Designing a minibinder against the sporulation protein YqfC

A protein surface made of strands and loops poses a mixed chemical problem. A binder must cover the nonpolar side chains while finding partners for any polar groups it shields from water. The site considered here, on the sporulation protein YqfC from Eubacteriales, has tyrosines and branched aliphatic residues interspersed with charged ones.

The target sequence is: MQEHAREAVVSALKLPKDVMMGEVLLSFIGRQAVLIENYRSIVLYTDTLVKLQARNCRVLIHGARLTIEYYTSDEMRIAGFIQSVEFESS

The starting minibinder, 80 residues long, is: NNGGLPDPDRMSPQFAEYVVEELEDMAEAKAEGKDPRKDPKHRDNADAMMQIGKLLEKSTNPEIKAKRDRLQSLIAELEQ

In silico complex, binder last:
């Protein structure tokens, strides 16, 4: 049986691993939109390319009339005509 | 459309607020003596935030226009 205090200590000791477990997640609504979770930052934003920095890679979303419709601290939605997605090592 | 630049009138007020907040964080780091273009926290997005901030100054959306003075001040601070 684990106690709350022990679990809190283990969580604090694993803090770097918890950060490393946040993989970037992409959820598509066809080609109309993509919801992106666990990104770190916006590297480039044009109407044909959104490039995002994630923990272990960069995500490139290619398309036309791309817009970032909303965002929270680690979640955003990109809309427009999505043509392709590629990943770059970083 | 701006020939590859995003249209500021398609940017939401929520996204504009995110850009203002990022520019504020960068300005705070600069006031502490850090260079946002080299600081690990900001270096990946510093150029993008500056470029987008300048585009947002051109928005005709009333909610984003309300942020224009703040955007101009932040950009000027960061360019010094």
């Amino acid at each position: 049986m684990q106690e709350h205090a022990r679990e809190a200590v283990v969580s604090a000791l694993k803090l770097p691993k918890d950060v490393m477990m946040g993989e970037v997640l992409l959820s598509f609504i066809g080609r109309q939109a993509v919801l992106i979770e666990n990104y770190r930052s916006i590297v480039l934003y044009t109407d044909t390319l959104v490039k995002l920095q994630a923990r272990n890679c960069r995500v490139l979303i290619h398309g036309a009339r791309l817009t970032i419709e909303y965002y929270t601290s680690d979640e955003m939605r990109i809309a427009g005509f999505i043509q392709s997605v590629e990943f770059e090592s970083s | 459309n701006n020939g590859g630049l995003p249209d500021p009138d398609r940017m939401s007020p929520q996204f504009a607020e995110y850009v203002v907040e990022e520019l504020e964080d960068m300005a705070e780091a600069k006031a502490e003596g850090k260079d946002p273009r080299k600081d690990p926290k900001h270096r990946d997005n510093a150029d993008a935030m500056m470029q987008i901030g300048k585009l947002l100054e051109k928005s005709t959306n009333p909610e984003i226009k309300a942020k224009r003075d703040r955007l101009q001040s932040l950009i000027a601070e960061l360019e010094q």

All structures are modelled, and every effect on binding is computed from those models rather than measured. Each round makes one or more swaps in the current lead, the best binder design so far.

Round 1. Asp44→Val, applied to the starting design, yields a much looser predicted binder. The aspartate, in a binder loop, rests against target Gln53 and forms a salt bridge with target Arg58. Valine has neither charge nor a polar tip, and the variant cannot be placed reliably on the target. A nonpolar group probably suits this polar patch badly, and Asp44 stays.

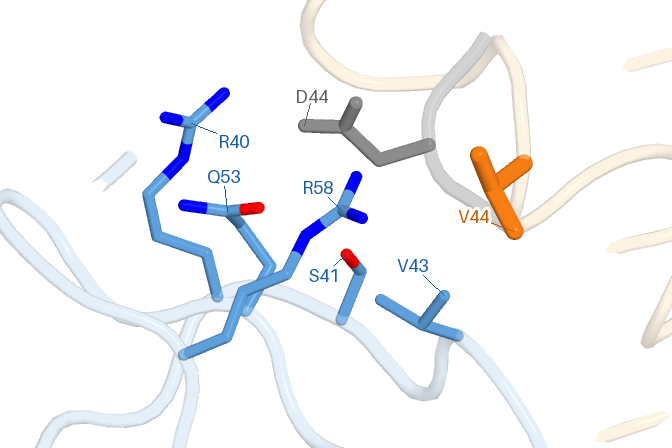
Asp44→Val is laid onto the earlier pose, with the old side chain gray, the new one orange, and target residues including Arg40, Gln53 and Arg58 blue. Only one of the repeated predictions is pictured each time, with dashes for its possible hydrogen bonds; only those that persist from model to model count as bonds in the text.

Round 2. Against the current lead, Met11→Val is predicted to make a poorer binder. The loop methionine touches target Tyr45, whereas the variant has no dependable pose. The shorter, branched valine may be unable to reach the ring, and the swap is dropped.

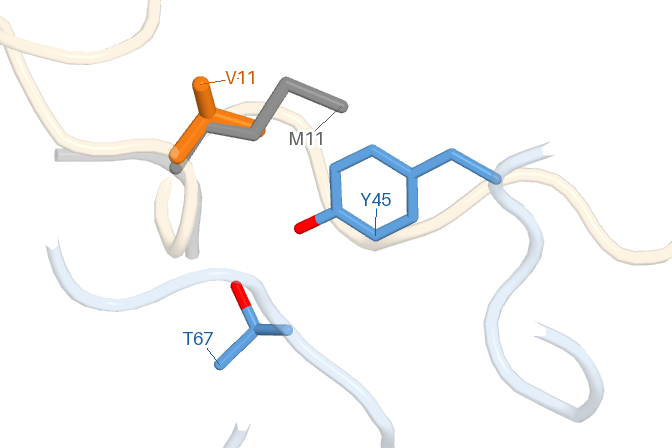
Met11→Val is shown with target Tyr45 and Thr67.

Round 3. With Ser12→Pro, predicted binding gets better. Serine only grazes target Glu69, and proline brushes target Ile68, Glu69 and Tyr70 just as lightly, so contacts explain little. Proline restricts the backbone and may steady the loop leading into helix 1. Pro12 is carried forward.

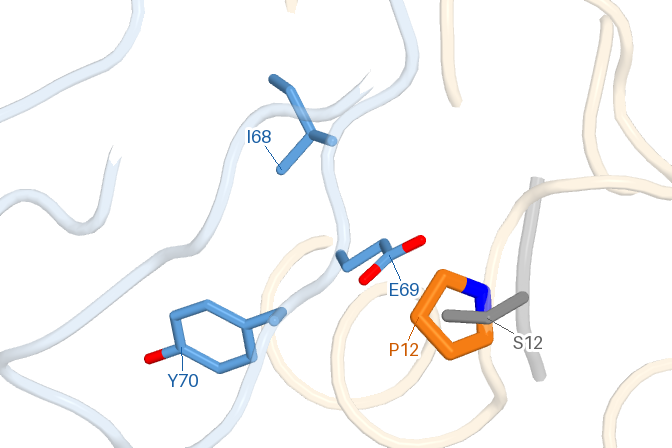
Ser12→Pro is shown with target Ile68, Glu69 and Tyr70.

Round 4. Glu22→Asp + Asn45→Gln, placed in the current lead, seems favorable to modelled binding. In helix 1, Glu22 has no lasting contact, but Asp22 lies against target Tyr71 and hydrogen-bonds to it. Binder Gln45 keeps the asparagine's contact with target Ser41 and also reaches target Ile42, bonding to its backbone. Elsewhere, binder Arg10 bonds to the backbone of target Arg65, and the backbones of binder Tyr18 and Val19 bond to Tyr71. Binder Phe15 leaves Ile42, and Asp44 loses its bridge to target Arg58. Both swaps are kept, though this round cannot divide the credit.

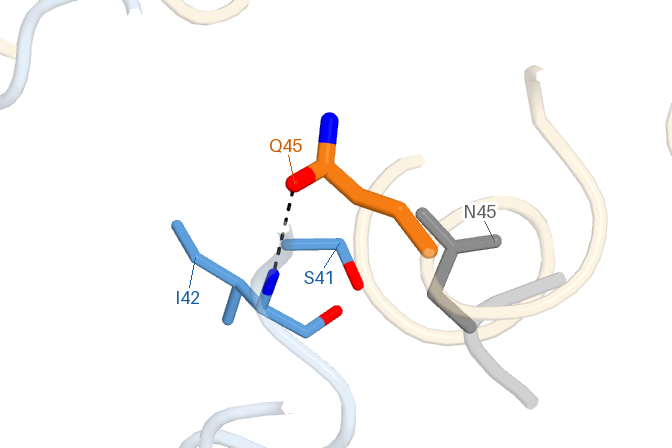
Asn45→Gln is shown with target Ser41 and Ile42.

Round 5. Gln45→Asn is expected to weaken the complex greatly. Asparagine still touches target Ser41 but loses target Ile42, and the new hydrogen bonds from binder residues 10, 18 and 19 disappear too. Because Asp22 remains, this reversal isolates the glutamine, whose extra methylene apparently brings the amide within reach of the target backbone. Gln45 stays.

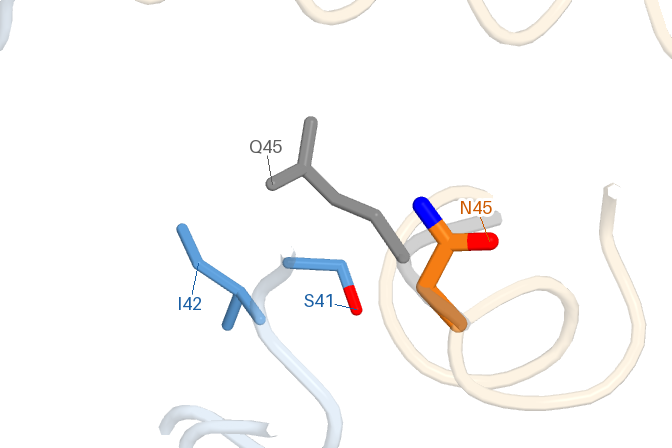
Gln45→Asn is shown with target Ser41 and Ile42.

Round 6. Gly4→Arg yields a tighter predicted binder. This loop position keeps its backbone-to-backbone hydrogen bond with target Asp47, and its backbone now also bonds to that aspartate's side chain. Binder Asn2 gains contact with target Leu44, and Pro12 with target Thr67. A positive charge near a carboxylate may help, as may a backbone less flexible than glycine's. Arg4 joins the current lead.

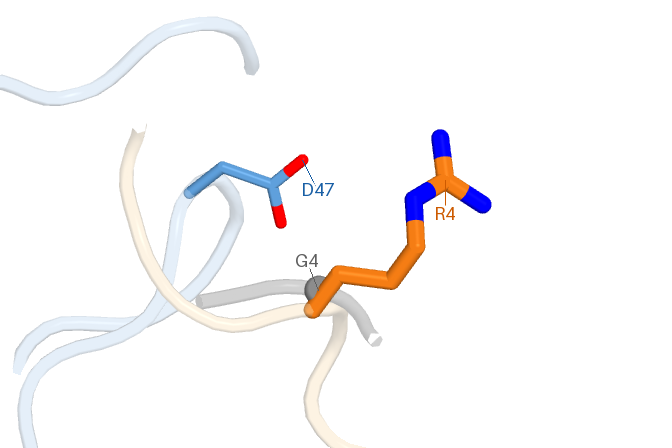
Gly4→Arg is shown with target Asp47.

Round 7. Val19→Glu is predicted to leave the design a far poorer binder. In helix 1, valine presses against target Tyr71 while its backbone hydrogen-bonds to the same residue. The variant finds no convincing pose, plausibly because a carboxylate is costly to withdraw from water beside the ring. Val19 is retained.

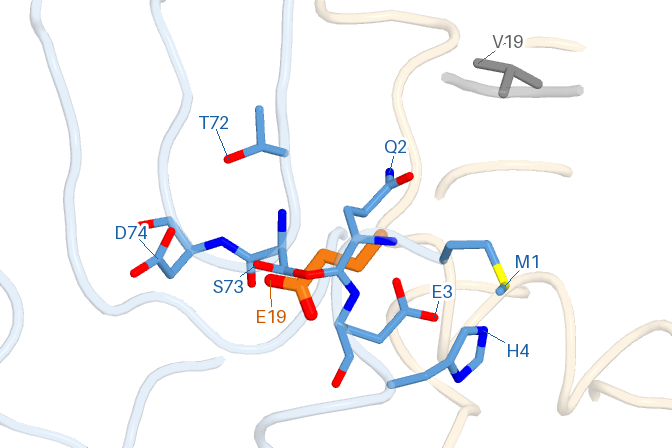
Val19→Glu is laid onto the earlier pose near target Met1 to His4 and Thr72 to Asp74.

Round 8. When it comes to Pro6→Phe, computed binding gets much worse. The loop proline sits against target Tyr45 and Thr46, and with phenylalanine the binder's placement becomes uncertain. The compact ring probably supplies both a close fit and a defined loop shape. Pro6 stays.

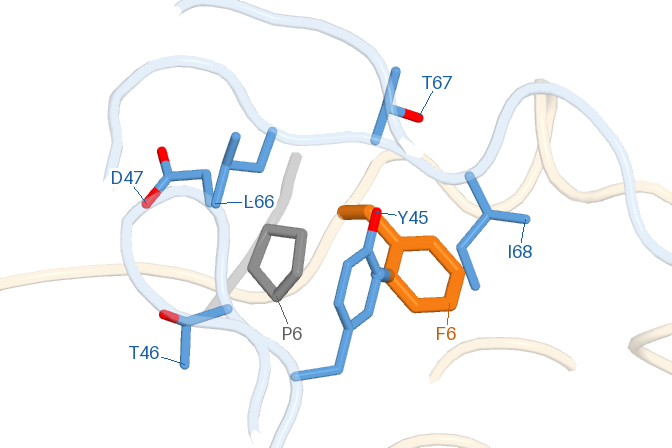
Pro6→Phe is shown with target Tyr45 to Asp47 and Leu66 to Ile68.

Round 9. Glu21→Asp seems roughly inconsequential for predicted binding. Neither acid at this helix 1 position makes a persistent target contact, and the charge is conserved. Binder Pro12 loses its contact with target Thr67 at no evident cost. The current lead keeps Glu21.

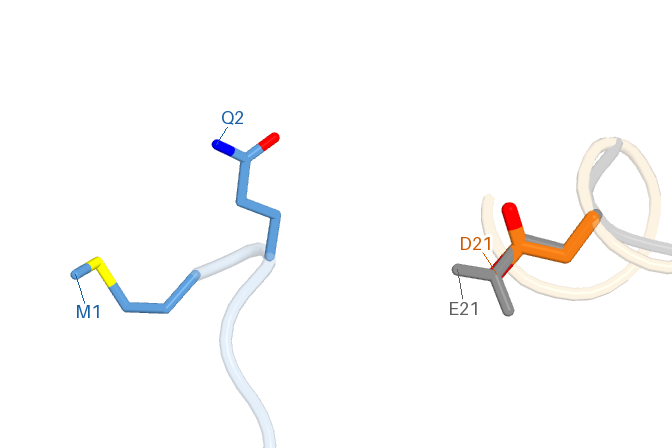
Glu21→Asp is shown with target Met1 and Gln2.

Round 10. Phe15→Leu is expected to weaken the complex severely. From helix 1, phenylalanine spans target Tyr45, Ile68 and Tyr71, while leucine misses Tyr45. Binder Gln14 also loses target Tyr70, and binder Tyr18 loses target Thr72. Nonpolar character alone appears insufficient without the ring's breadth, and Phe15 is kept.

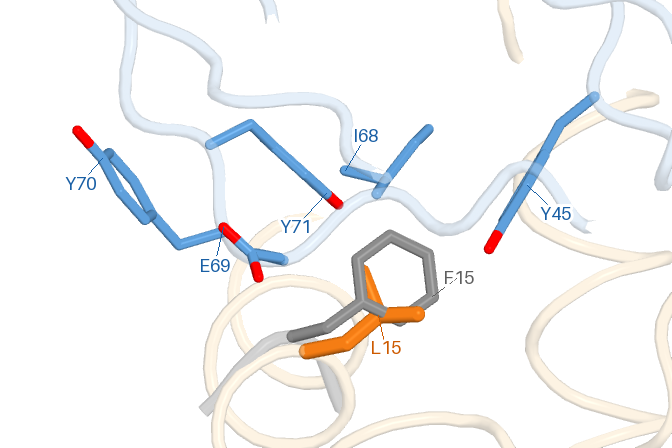
Phe15→Leu is shown with target Tyr45 and Ile68 to Tyr71.

Round 11. Ile52→Tyr yields a far looser binder in the prediction. Isoleucine in helix 2 leans on target Tyr45, but the variant has no well-defined pose. A larger ring with a polar tip may not fit where the aliphatic group does. The swap is discarded.

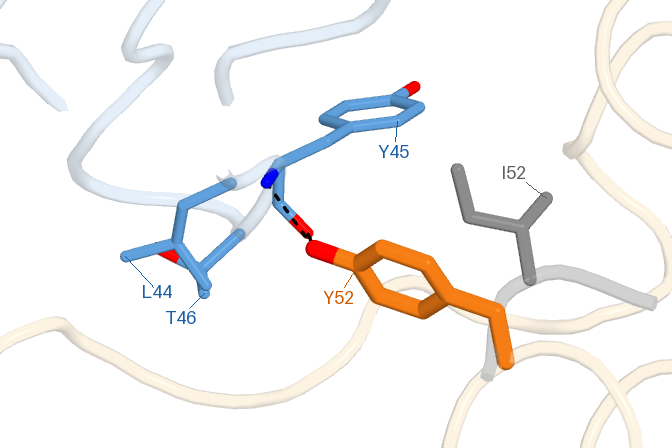
Ile52→Tyr is shown with target Leu44, Tyr45 and Thr46.

Round 12. Against the current lead, Tyr18→Trp is predicted to give a poorer binder. This helix 1 tyrosine contacts target Tyr70, Tyr71 and Thr72. Tryptophan adds a hydrogen bond to the Tyr71 backbone but gives up Tyr70, and binder Pro12, Gln14 and Met49 lose their contacts with target Thr67, Tyr70 and Tyr71, respectively. The bulky indole may disturb more than its new bond repays, and it is not adopted.

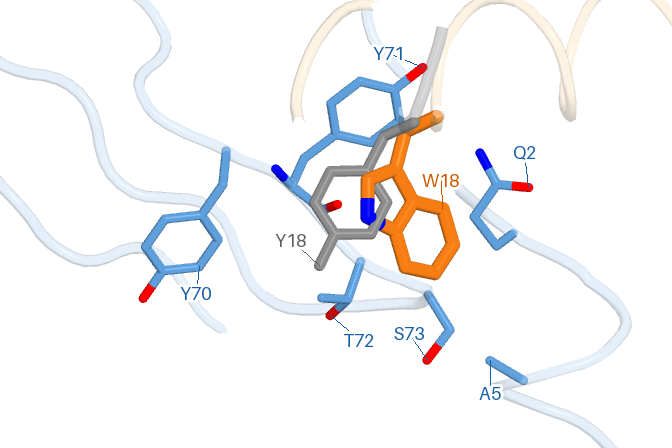
Tyr18→Trp is shown with target Gln2, Ala5 and Tyr70 to Ser73.

Round 13. With Pro6→Ile + Phe15→His, modelled binding gets far worse. Both original residues help cover target Tyr45, and no trustworthy pose emerges without them. Isoleucine frees the loop backbone, and histidine is smaller and more polar than phenylalanine. Either or both could be responsible, and neither is kept.

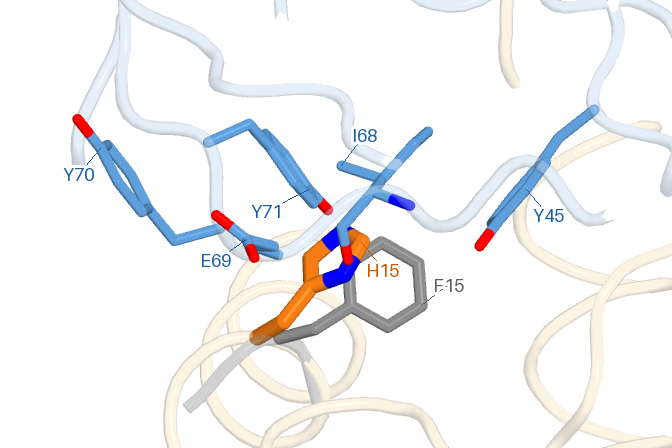
Phe15→His is laid onto the earlier pose beside target Tyr45 and Ile68 to Tyr71.

Round 14. Tyr18→Leu, placed in the current lead, seems strongly unfavorable to predicted binding. Leucine still touches target Tyr70 and Tyr71, and its backbone still bonds to Tyr71, but target Thr72 is lost, as is binder Pro12's contact with target Thr67. A short, wholly nonpolar side chain may serve poorly beside the Thr72 loop. The swap is dropped.

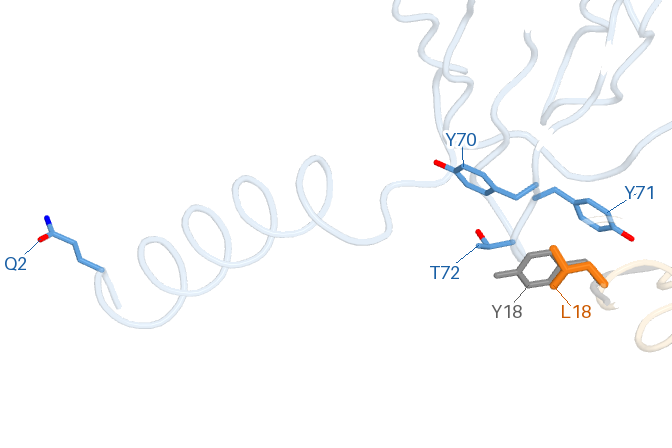
Tyr18→Leu is shown with target Gln2, Tyr70, Tyr71 and Thr72.

Round 15. Val19→Trp is expected to weaken the complex sharply. Valine's contact with target Tyr71 gives way to an unresolved pose. Together with the glutamate result, this suggests that the space suits a side chain that is small as well as nonpolar. Val19 stays.

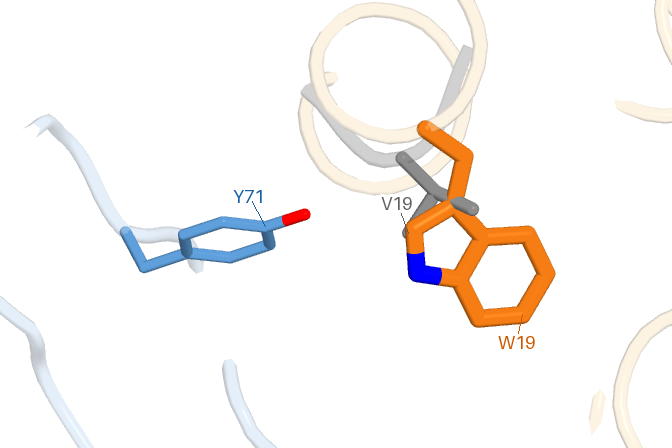
Val19→Trp is laid onto the earlier pose beside target Tyr71.

Round 16. Asp44→Asn yields a much looser predicted binder. In the current lead, the aspartate forms a salt bridge with target Arg40. Asparagine loses it and merely skims target Ser41, Ile42, Val43, Gln53 and Arg58. Since the amide has nearly the same shape as the acid, lost charge is the likely cause, consistent with the valine result. Asp44 is retained.

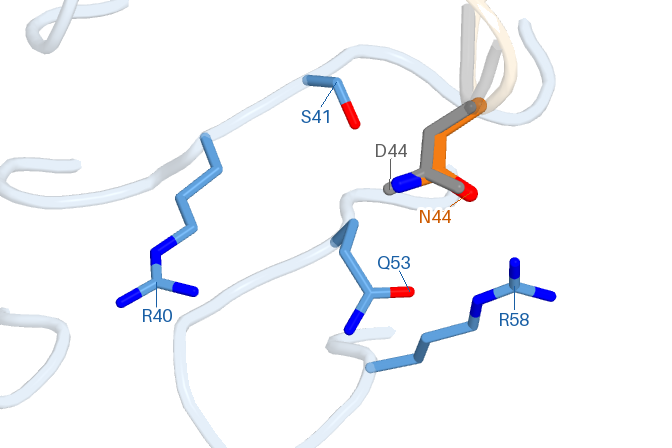
Asp44→Asn is shown with target Arg40, Ser41, Gln53 and Arg58.

Round 17. Against the current lead, Tyr18→Lys is predicted to give a better binder. Lysine lies along target Tyr71 and Thr72, but the target Tyr70 contact, the backbone bond to Tyr71 and binder Pro12's contact with target Thr67 all vanish. The contacts therefore do not explain the gain. Possibly a slender, flexible chain reaches Thr72, which leucine misses, without tryptophan's bulk. Lys18 is carried forward.

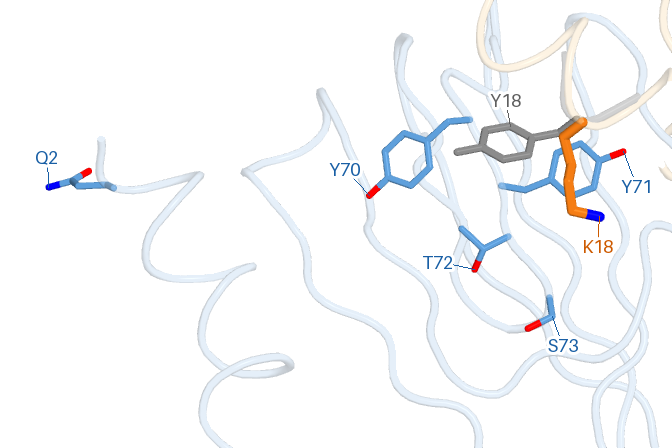
Tyr18→Lys is shown with target Gln2 and Tyr70 to Ser73.

Round 18. When it comes to Asp22→Ser, computed binding gets much worse. Serine still hydrogen-bonds to target Tyr71 but no longer rests against it. Binder Gln45 and Ala48 also lose hold of target Ile42, including the glutamine's bond to its backbone. Aspartate may thus help seat the binder as a whole, and it stays.

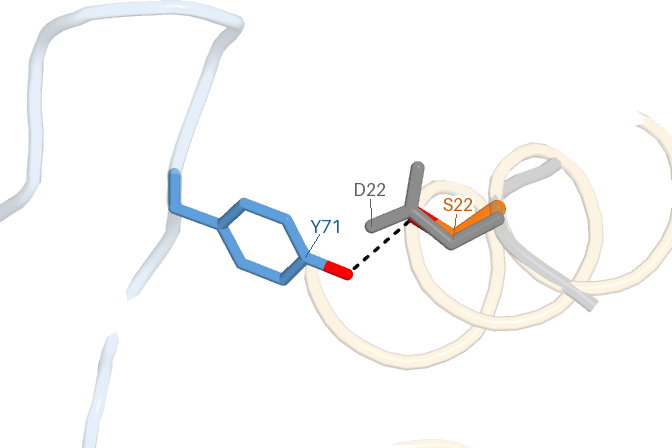
Asp22→Ser is shown with target Tyr71.

The best design overall is the one from round 17, carrying Gly4→Arg + Ser12→Pro + Tyr18→Lys + Glu22→Asp + Asn45→Gln. It is predicted to bind far better than the start, and its interface is modelled with confidence.

Its sequence is: NNGRLPDPDRMPPQFAEKVVEDLEDMAEAKAEGKDPRKDPKHRDQADAMMQIGKLLEKSTNPEIKAKRDRLQSLIAELEQ

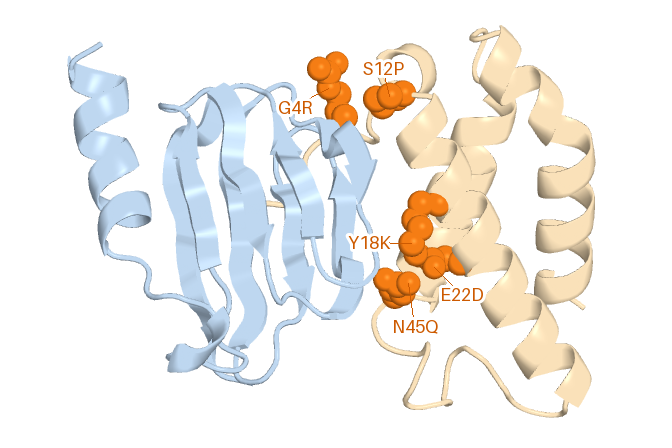
The final complex is shown with the target pale blue, the binder pale orange, and side chains that differ from the start as orange spheres.

Against this target, the predictions favor closely fitted nonpolar cover for target Tyr45 and Tyr71. The binder supplies a compact proline at 6 and an aliphatic isoleucine at 52 on Tyr45, a small valine at 19 on Tyr71, and a phenyl ring at 15 spanning both. Binder Ala48 and Met49 cover target Ile42, although neither is varied here.

Around this core, they favor polar groups of suitable reach and charge: aspartate at 22 for target Tyr71, glutamine at 45 for the backbone of target Ile42, and arginine at 4, which forms a salt bridge with target Asp47 in the final model. They also prefer a flexible lysine at 18, proline at 12, and a negative charge at 44, even though Asp44 shows no steady contact in the final model.

The predictions disfavor large aromatic replacements at binder positions 6, 18, 19 and 52, a carboxylate at 19, a neutral residue at 44, leucine at 18, and smaller side chains at 11, 15, 22 and 45.